The target is a YCII-related domain-containing protein from Leptospiraceae.

Target sequence: MKTKSENFMKQFIIVLRYLVSIETVDKHVTAHREYLSQGYEQKILLASGPQEPRTGGIFIARAKSRNEMESFCRQDPFYSNGVAEYQILEWNPVKFQKEFEFWL

Starting minibinder sequence: GRERELAEAQEKRAQAEVVHGEARPYLERKHAKEIAAAPDPEKARREGEEKLEKHRATRESEFRDYDEKIAALQQ

The predicted pose of the binder on its target:
């Protein structure tokens, strides 16, 4: 019988690297943010935002599998328009503030 | 003014050239690694070529826009 932690969603940090100028990124930001709203509604995304300096972005996310995480990322208008490339980093949170437990 | 707008457009175009000069080799290296590691290398090759094509199309649109703006400001 599997433990509760073995049945939970996998945890990911996703690092976007912009492949085009900031001016072109900005032309796609509205569609990108609208798409991300769906990720928040589906509880796929915990947080997202641009890096500082603004060379890319970060998602803090979860999914049942890496394949599902990849599928979510491939549907982002930033990805489908060649604006950004994604590095999907699965990780195991072993030390964290208690408030993060709701996400695990 | 017009002179300031032209200088700004030229600088943004130059910066875009730097961004694209770094982005394309990065994508090509990542694509080669993905093919080498893929259980189905032909599928990985097709998917990577599609990504490279989308990037090229967006790049072409970006530089066309800059070139048109710069030409208009120079007249």
């Amino acid at each position: 019988m599997k433990t509760k932690s073995e049945n939970f969603m996998k945890q990911f940090i996703i690092v976007l690297r912009y492949l085009v100028s900031i001016e072109t990124v900005d032309k796609h930001v509205t569609a990108h943010r609208e798409y991300l709203s769906q990720g928040y509604e589906q509880k796929i995304l915990l947080a997202s935002g641009p890096q500082e300096p603004r060379t890319g972005g970060i998602f803090i996310a979860r999914a049942k599998s890496r394949n599902e995480m990849e599928s979510f990322c491939r549907q982002d208008p930033f990805y489908s328009n060649g604006v950004a490339e994604y590095q999907i980093l699965e990780w195991n949170p072993v030390k964290f503030q208690k408030e993060f437990e709701f996400w695990l | 003014g017009r002179e300031r707008e032209l200088a700004e457009a030229q600088e943004k175009r130059a910066q875009a050239e730097v961004v694209h000069g770094e982005a394309r080799p990065y994508l090509e290296r990542k694509h080669a690694k993905e093919i080498a590691a893929a259980p189905d290398p032909e599928k990985a090759r097709r998917e990577g070529e599609e990504k490279l094509e989308k990037h090229r199309a967006t790049r072409e649109s970006e530089f066309r826009d800059y070139d048109e703006k710069i030409a208009a400001l120079q007249q």

All structures and binding effects described here are computed predictions, not measurements.

What does the replacement Y26F do in the binder's first helix? Predicted binding is essentially unchanged. Like tyrosine, phenylalanine rests against the target's R17 and E85, and it also reaches L19, so the hydroxyl seems dispensable. The starting sequence remains the working design, the one on which the next step builds.

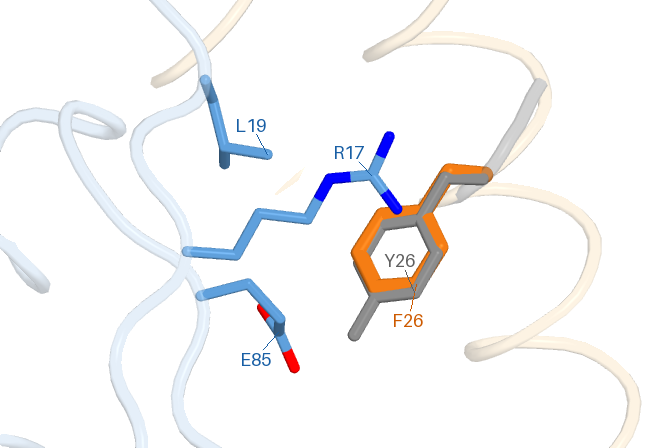
Y26F, with the old side chain in gray, the new one in orange, and target R17, L19 and E85 in blue. These views use one predicted model apiece and draw its polar contacts as dashes; only those that persist from model to model count as bonds in the text.

How does K54Q/E62Q, in the second helix, fare? Predicted binding is greatly reduced, and no reliable complex emerges. Binder K54 only grazes the target, whereas E62 hydrogen-bonds to target S21 and T24. Neutral glutamine may accept those bonds less well, though either replacement could be responsible. Neither is kept.

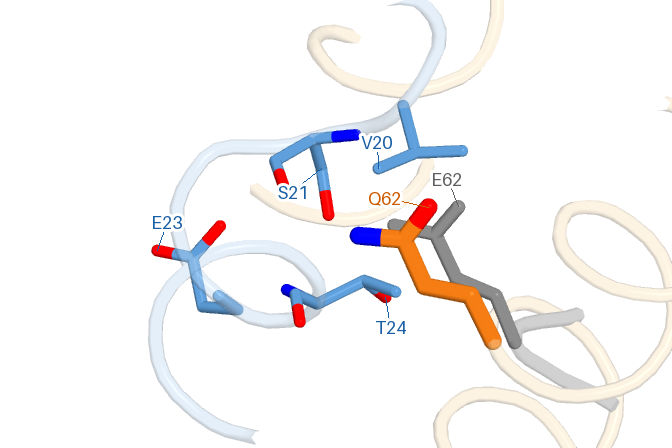
E62Q overlaid on the working design's pose, near target S21 and T24.

What about A16V/A23Y in the first helix? This step sharply reduces predicted binding and is discarded. Binder A16 sits at the edge of target S21, and A23 lies against target L19. Larger side chains may not fit there, but the variant has no dependable pose to confirm it.

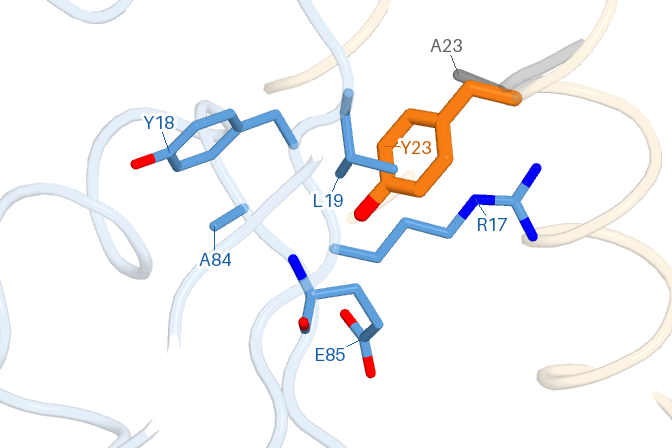
A23Y overlaid on the working design's pose, near target R17, L19 and E85.

What follows from L27E/K54H, one replacement in each helix? Predicted binding is strongly reduced, and the binder's placement becomes uncertain. In the working design, L27 touches target L19 and E85. Glutamate would put a charge beside a hydrophobic residue and another acid, a plausible cost that cannot be separated from K54H. Both are dropped.

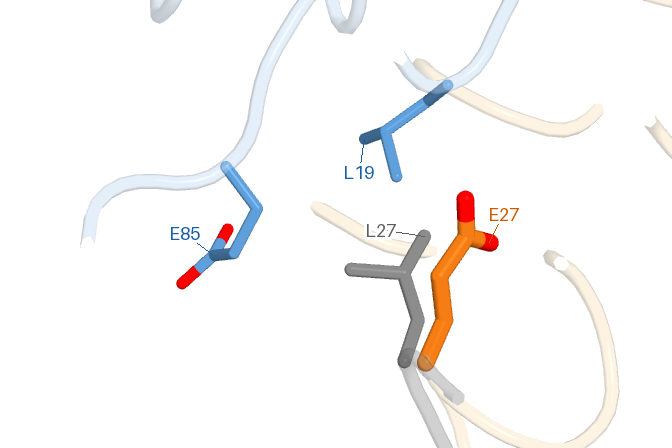
L27E overlaid on the working design's pose, beside target L19 and E85.

Does Y26F/K51R/E62F make a difference? It greatly reduces predicted binding, leaves no trustworthy pose and is set aside. Y26F is tolerated alone, so suspicion falls on its companions. Arginine preserves the charge that binder K51 pairs with target E85, but phenylalanine cannot make the hydrogen bonds from binder E62 to target S21 and T24.

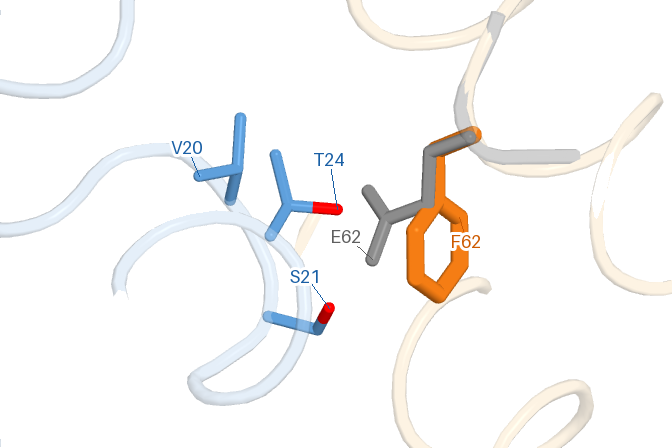
E62F superimposed on the working design's pose, with target V20, S21 and T24.

Where does A16S/Y26Q/K54H lead? Predicted binding is much reduced, so the working design stands. The step removes the binder ring that lies against target R17 and E85 and alters two positions at the fringe of the interface. With no reliable model of this complex, the cause stays open.

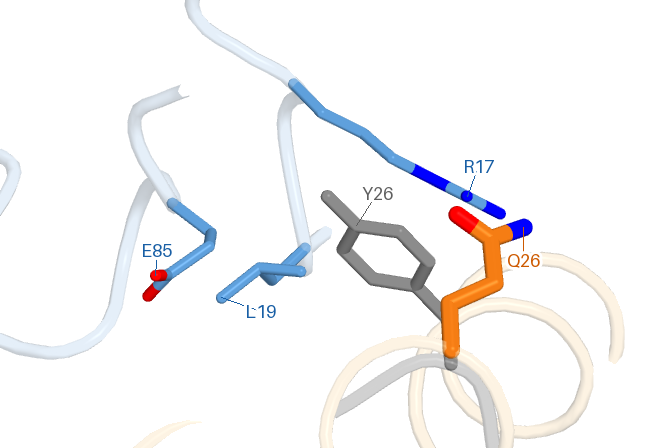
Y26Q superimposed on the working design's pose, with target R17, L19 and E85.

What happens with Y26E/K51V? Predicted binding is about the same, and the pair is not adopted. Binder E26 trades ring packing for a salt bridge with target R17, although it sits near the similarly charged E85. Binder V51 still touches target Y79 but lacks lysine's salt bridge to E85. Gains and losses may cancel, and a ring at position 26 is apparently not essential.

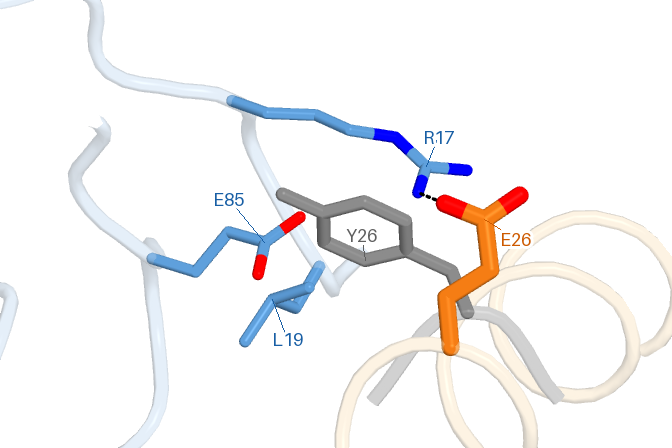
Y26E with target R17, L19 and E85.

What comes of V19S/K51L/K54Y? A large reduction in predicted binding rules this step out. Serine would weaken the hydrophobic contact between binder V19 and target V20, leucine cannot form a salt bridge with target E85, and tyrosine adds bulk beside the target's S80, N81 and G82. Any of these could matter, and the modelled placement is too uncertain to tell them apart.

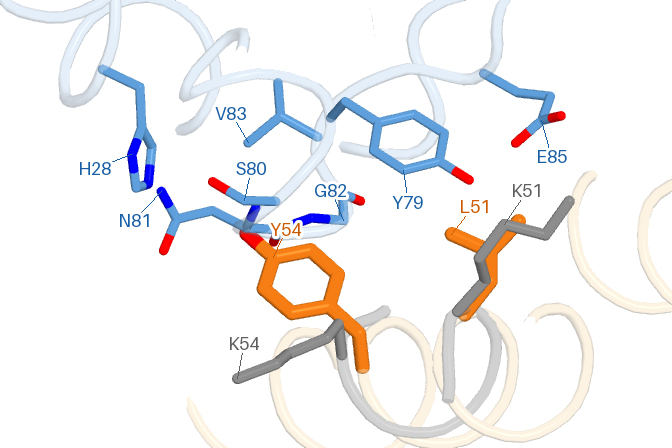
K54Y and K51L overlaid on the working design's pose, near target Y79, S80, N81, G82 and E85.

How does the binder respond to E22D/K30M/Y66F? Its predicted binding is virtually unchanged, and nothing carries forward. Binder position 22 stays marginal to target R17. Binder M30 gives up lysine's salt bridge to target E85 and its hydrogen bond to the Y86 backbone, while binder F66 loses tyrosine's bonds to target S21 and E23. These polar links may be worth little overall, perhaps because water competes for them.

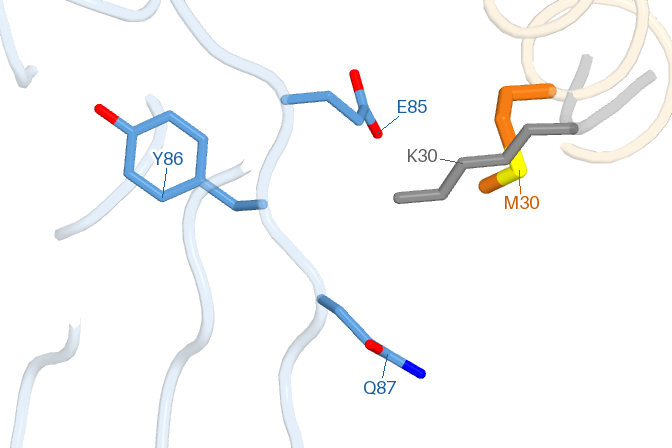
K30M with target E85, Y86 and Q87.

What is the effect of H55N, in the second helix? Predicted binding is improved. Histidine lies against target L19 and hydrogen-bonds to its backbone, whereas asparagine bonds to the backbone of target G82, in a neighboring loop. Glycine leaves its backbone accessible, and a compact amide may meet it with better geometry. Because the replacement is made alone, the gain belongs to it, and N55 enters the working design.

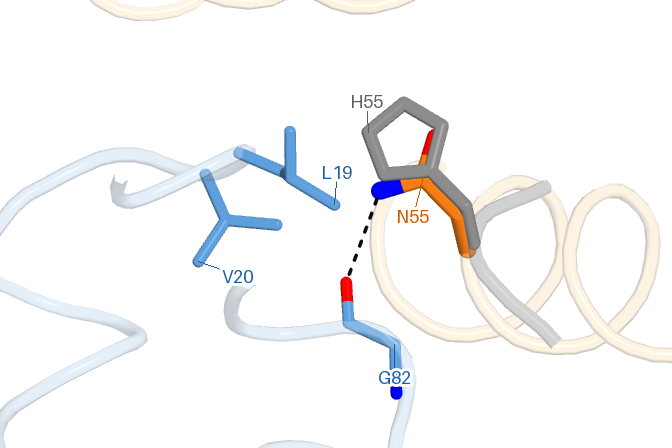
H55N with target L19, V20 and G82.

How does K12R/K51F turn out? It improves predicted binding, and both replacements are kept. Binder F51 gives up the salt bridge to target E85 but extends its packing from Y79 to L19, G82, A84 and E85. A broad ring plausibly covers this largely nonpolar patch better than lysine does. Binder R12 only brushes target E23, where lysine had a salt bridge, while binder E47 gains one with target R74. The contacts point toward F51, although the step does not isolate it.

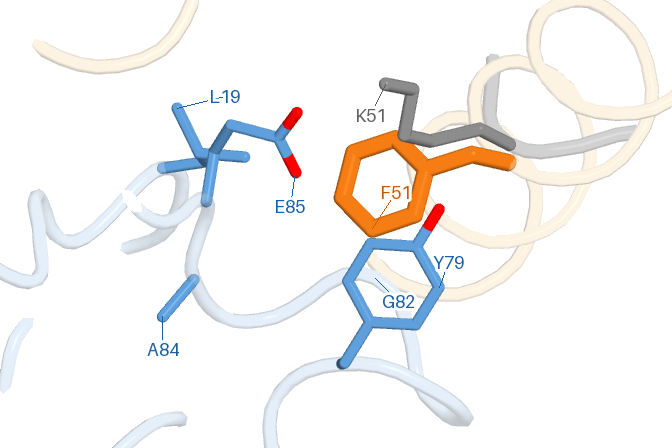
K51F with target L19, Y79, G82, A84 and E85.

What does H20W/K30I/T58H bring? Predicted binding is reduced by a wide margin, and the step is abandoned. In the working design, H20 has no consistent partner, K30 pairs with target E85, and T58 hydrogen-bonds to the backbone of target N81. Another nonpolar residue was tolerated at position 30 earlier, so crowding by tryptophan or histidine is a reasonable guess, but no credible pose is available to check it.

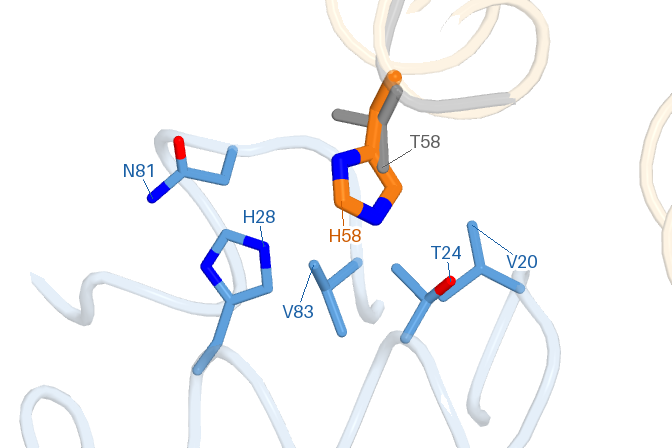
T58H superimposed on the working design's pose, with target V20, T24 and N81.

Does A16G/D65E alter anything? Predicted binding stays roughly level, so the working design is retained. Binder G16 loses alanine's faint contact with target S21, and binder Y66 loses its hydrogen bond to the same serine. Glutamate at position 65 preserves aspartate's salt bridge with target K27, suggesting that the flexible lysine can accommodate an acid of either length.

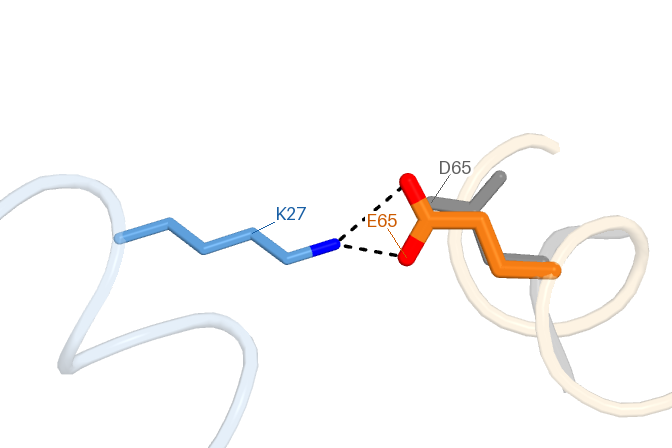
D65E with target K27.

And what of N55I? This replacement reduces predicted binding, so asparagine stays. Isoleucine rests against target L19 and G82, but its side chain cannot hydrogen-bond to the G82 backbone. Added hydrophobic contact apparently fails to repay that loss. Since histidine also made a backbone bond and still trailed asparagine, the size and placement of the polar group probably matter too.

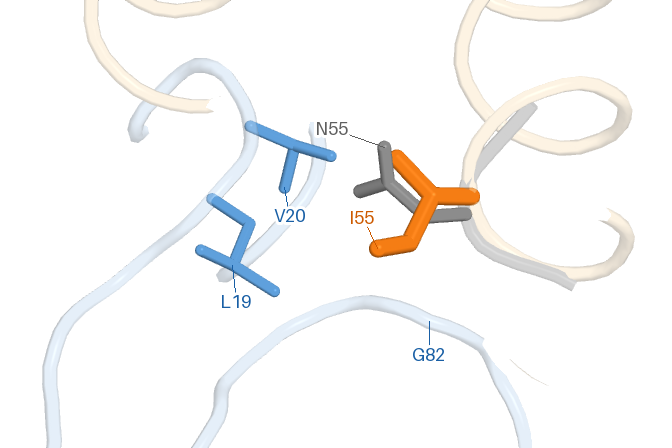
N55I with target L19, V20 and G82.

Where does H31Y/E62D take the design? Predicted binding is improved, and the pair carries forward. Binder H31 had no lasting contact, whereas tyrosine reaches target E85, lying against it and donating a hydrogen bond. The shorter acid at binder position 62 lets go of target S21, keeps its bond to T24 and forms a salt bridge with K27. Binder N55 also gains a bond to the target L19 backbone. Either replacement, or both, may account for the gain.

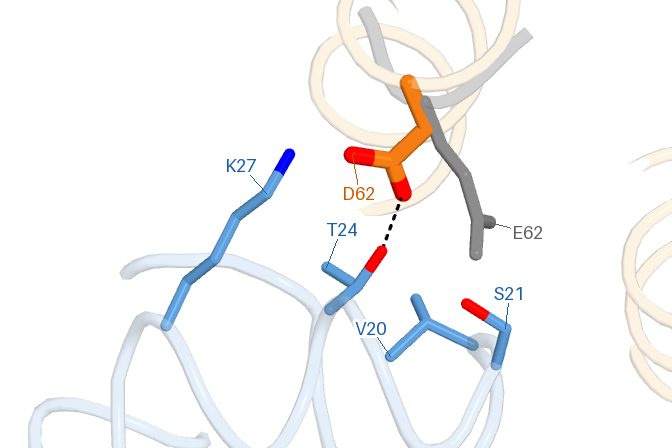
E62D with target S21, T24 and K27.

What results from Y26D/Y31K/F51L? Predicted binding is greatly reduced, and all three are rejected. Binder D26 and K31 form salt bridges with target R17 and E85, respectively, but the packing of both tyrosines is gone, and binder L51 no longer covers target G82 and A84. Like charges also approach: binder K30 nears target R17, and binder E34 nears target E85. The new salt bridges seem unable to offset these combined costs.

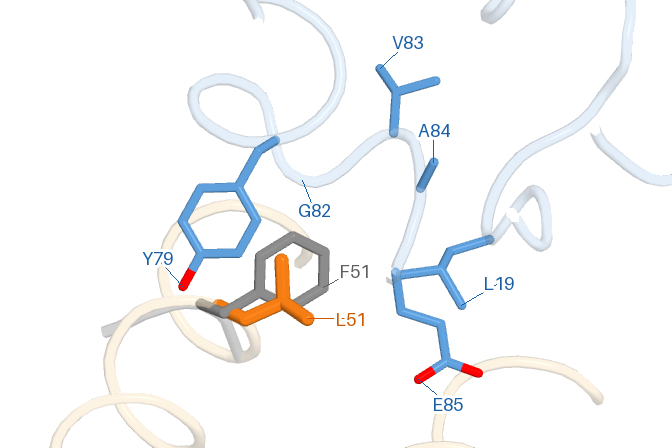
F51L with target L19, Y79, G82, A84 and E85.

How does A57R/Y66F/A72R, all in the second helix, compare? The step improves predicted binding and joins the working design. Binder F66 packs against target S21 and E23 in place of tyrosine's hydrogen bonds, while neither arginine holds a regular contact with the target. Elsewhere, binder H20 bonds to the target L19 backbone, binder T58 meets target V20, and binder D62 exchanges its salt bridge with target K27 for a bond to the S21 backbone. Y66F was earlier part of a neutral step, so its context or an indirect effect of the arginines may matter; the contacts do not settle which.

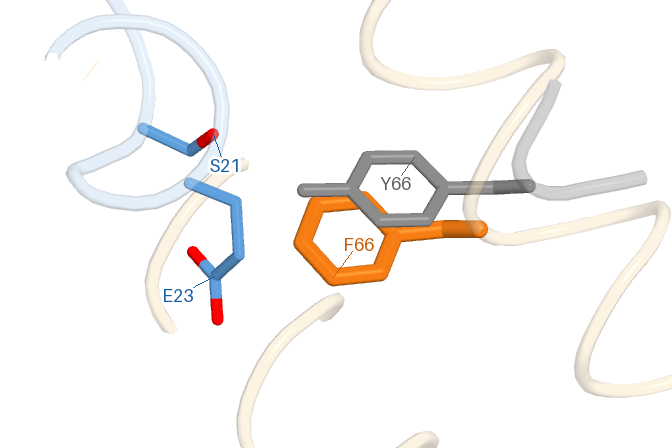
Y66F with target S21 and E23.

The best design overall carries K12R/H31Y/K51F/H55N/A57R/E62D/Y66F/A72R. Its predicted binding is greatly improved over the start, and its interface is modelled with confidence.

Final minibinder sequence: GRERELAEAQERRAQAEVVHGEARPYLERKYAKEIAAAPDPEKARREGEEFLEKNRRTRESDFRDFDEKIARLQQ

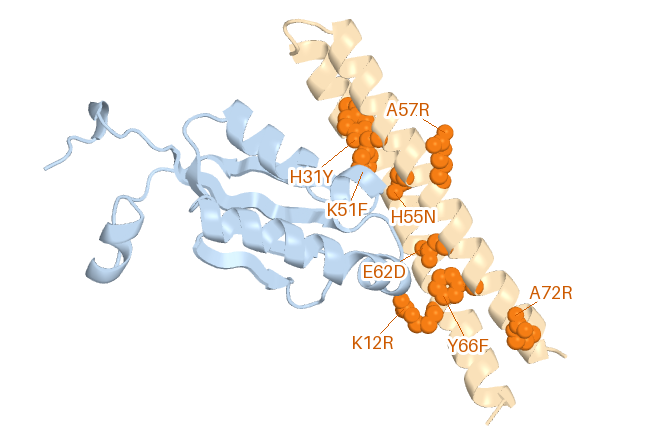
The whole final complex, with the target in pale blue, the binder in pale orange, and side chains that differ from the start as orange spheres.

Against this target, the predictions favor hydrophobic cover around L19 and V20, supplied by binder V19, A23, Y26 and L27, with a phenylalanine at binder position 51 spanning the patch from target L19 to Y79 and A84. They also favor polar groups that reach the backbone of the target's loops, most clearly asparagine at binder position 55, supported by H20 and T58. Around this center, the preferred design places an acid at position 62 against target S21 and T24, a tyrosine at 31 against target E85 and a ring at 66 against target S21 and E23. Binder R12, E47 and D65 add salt bridges to target E23, R74 and K27, respectively.

The predictions disfavor isoleucine in place of asparagine at binder position 55, as well as giving up the rings at 26, 31 and 51 together. With less certainty, because these replacements came with others, they also argue against a bulky residue at 23, an acid at 27 and the loss of the acid at 62.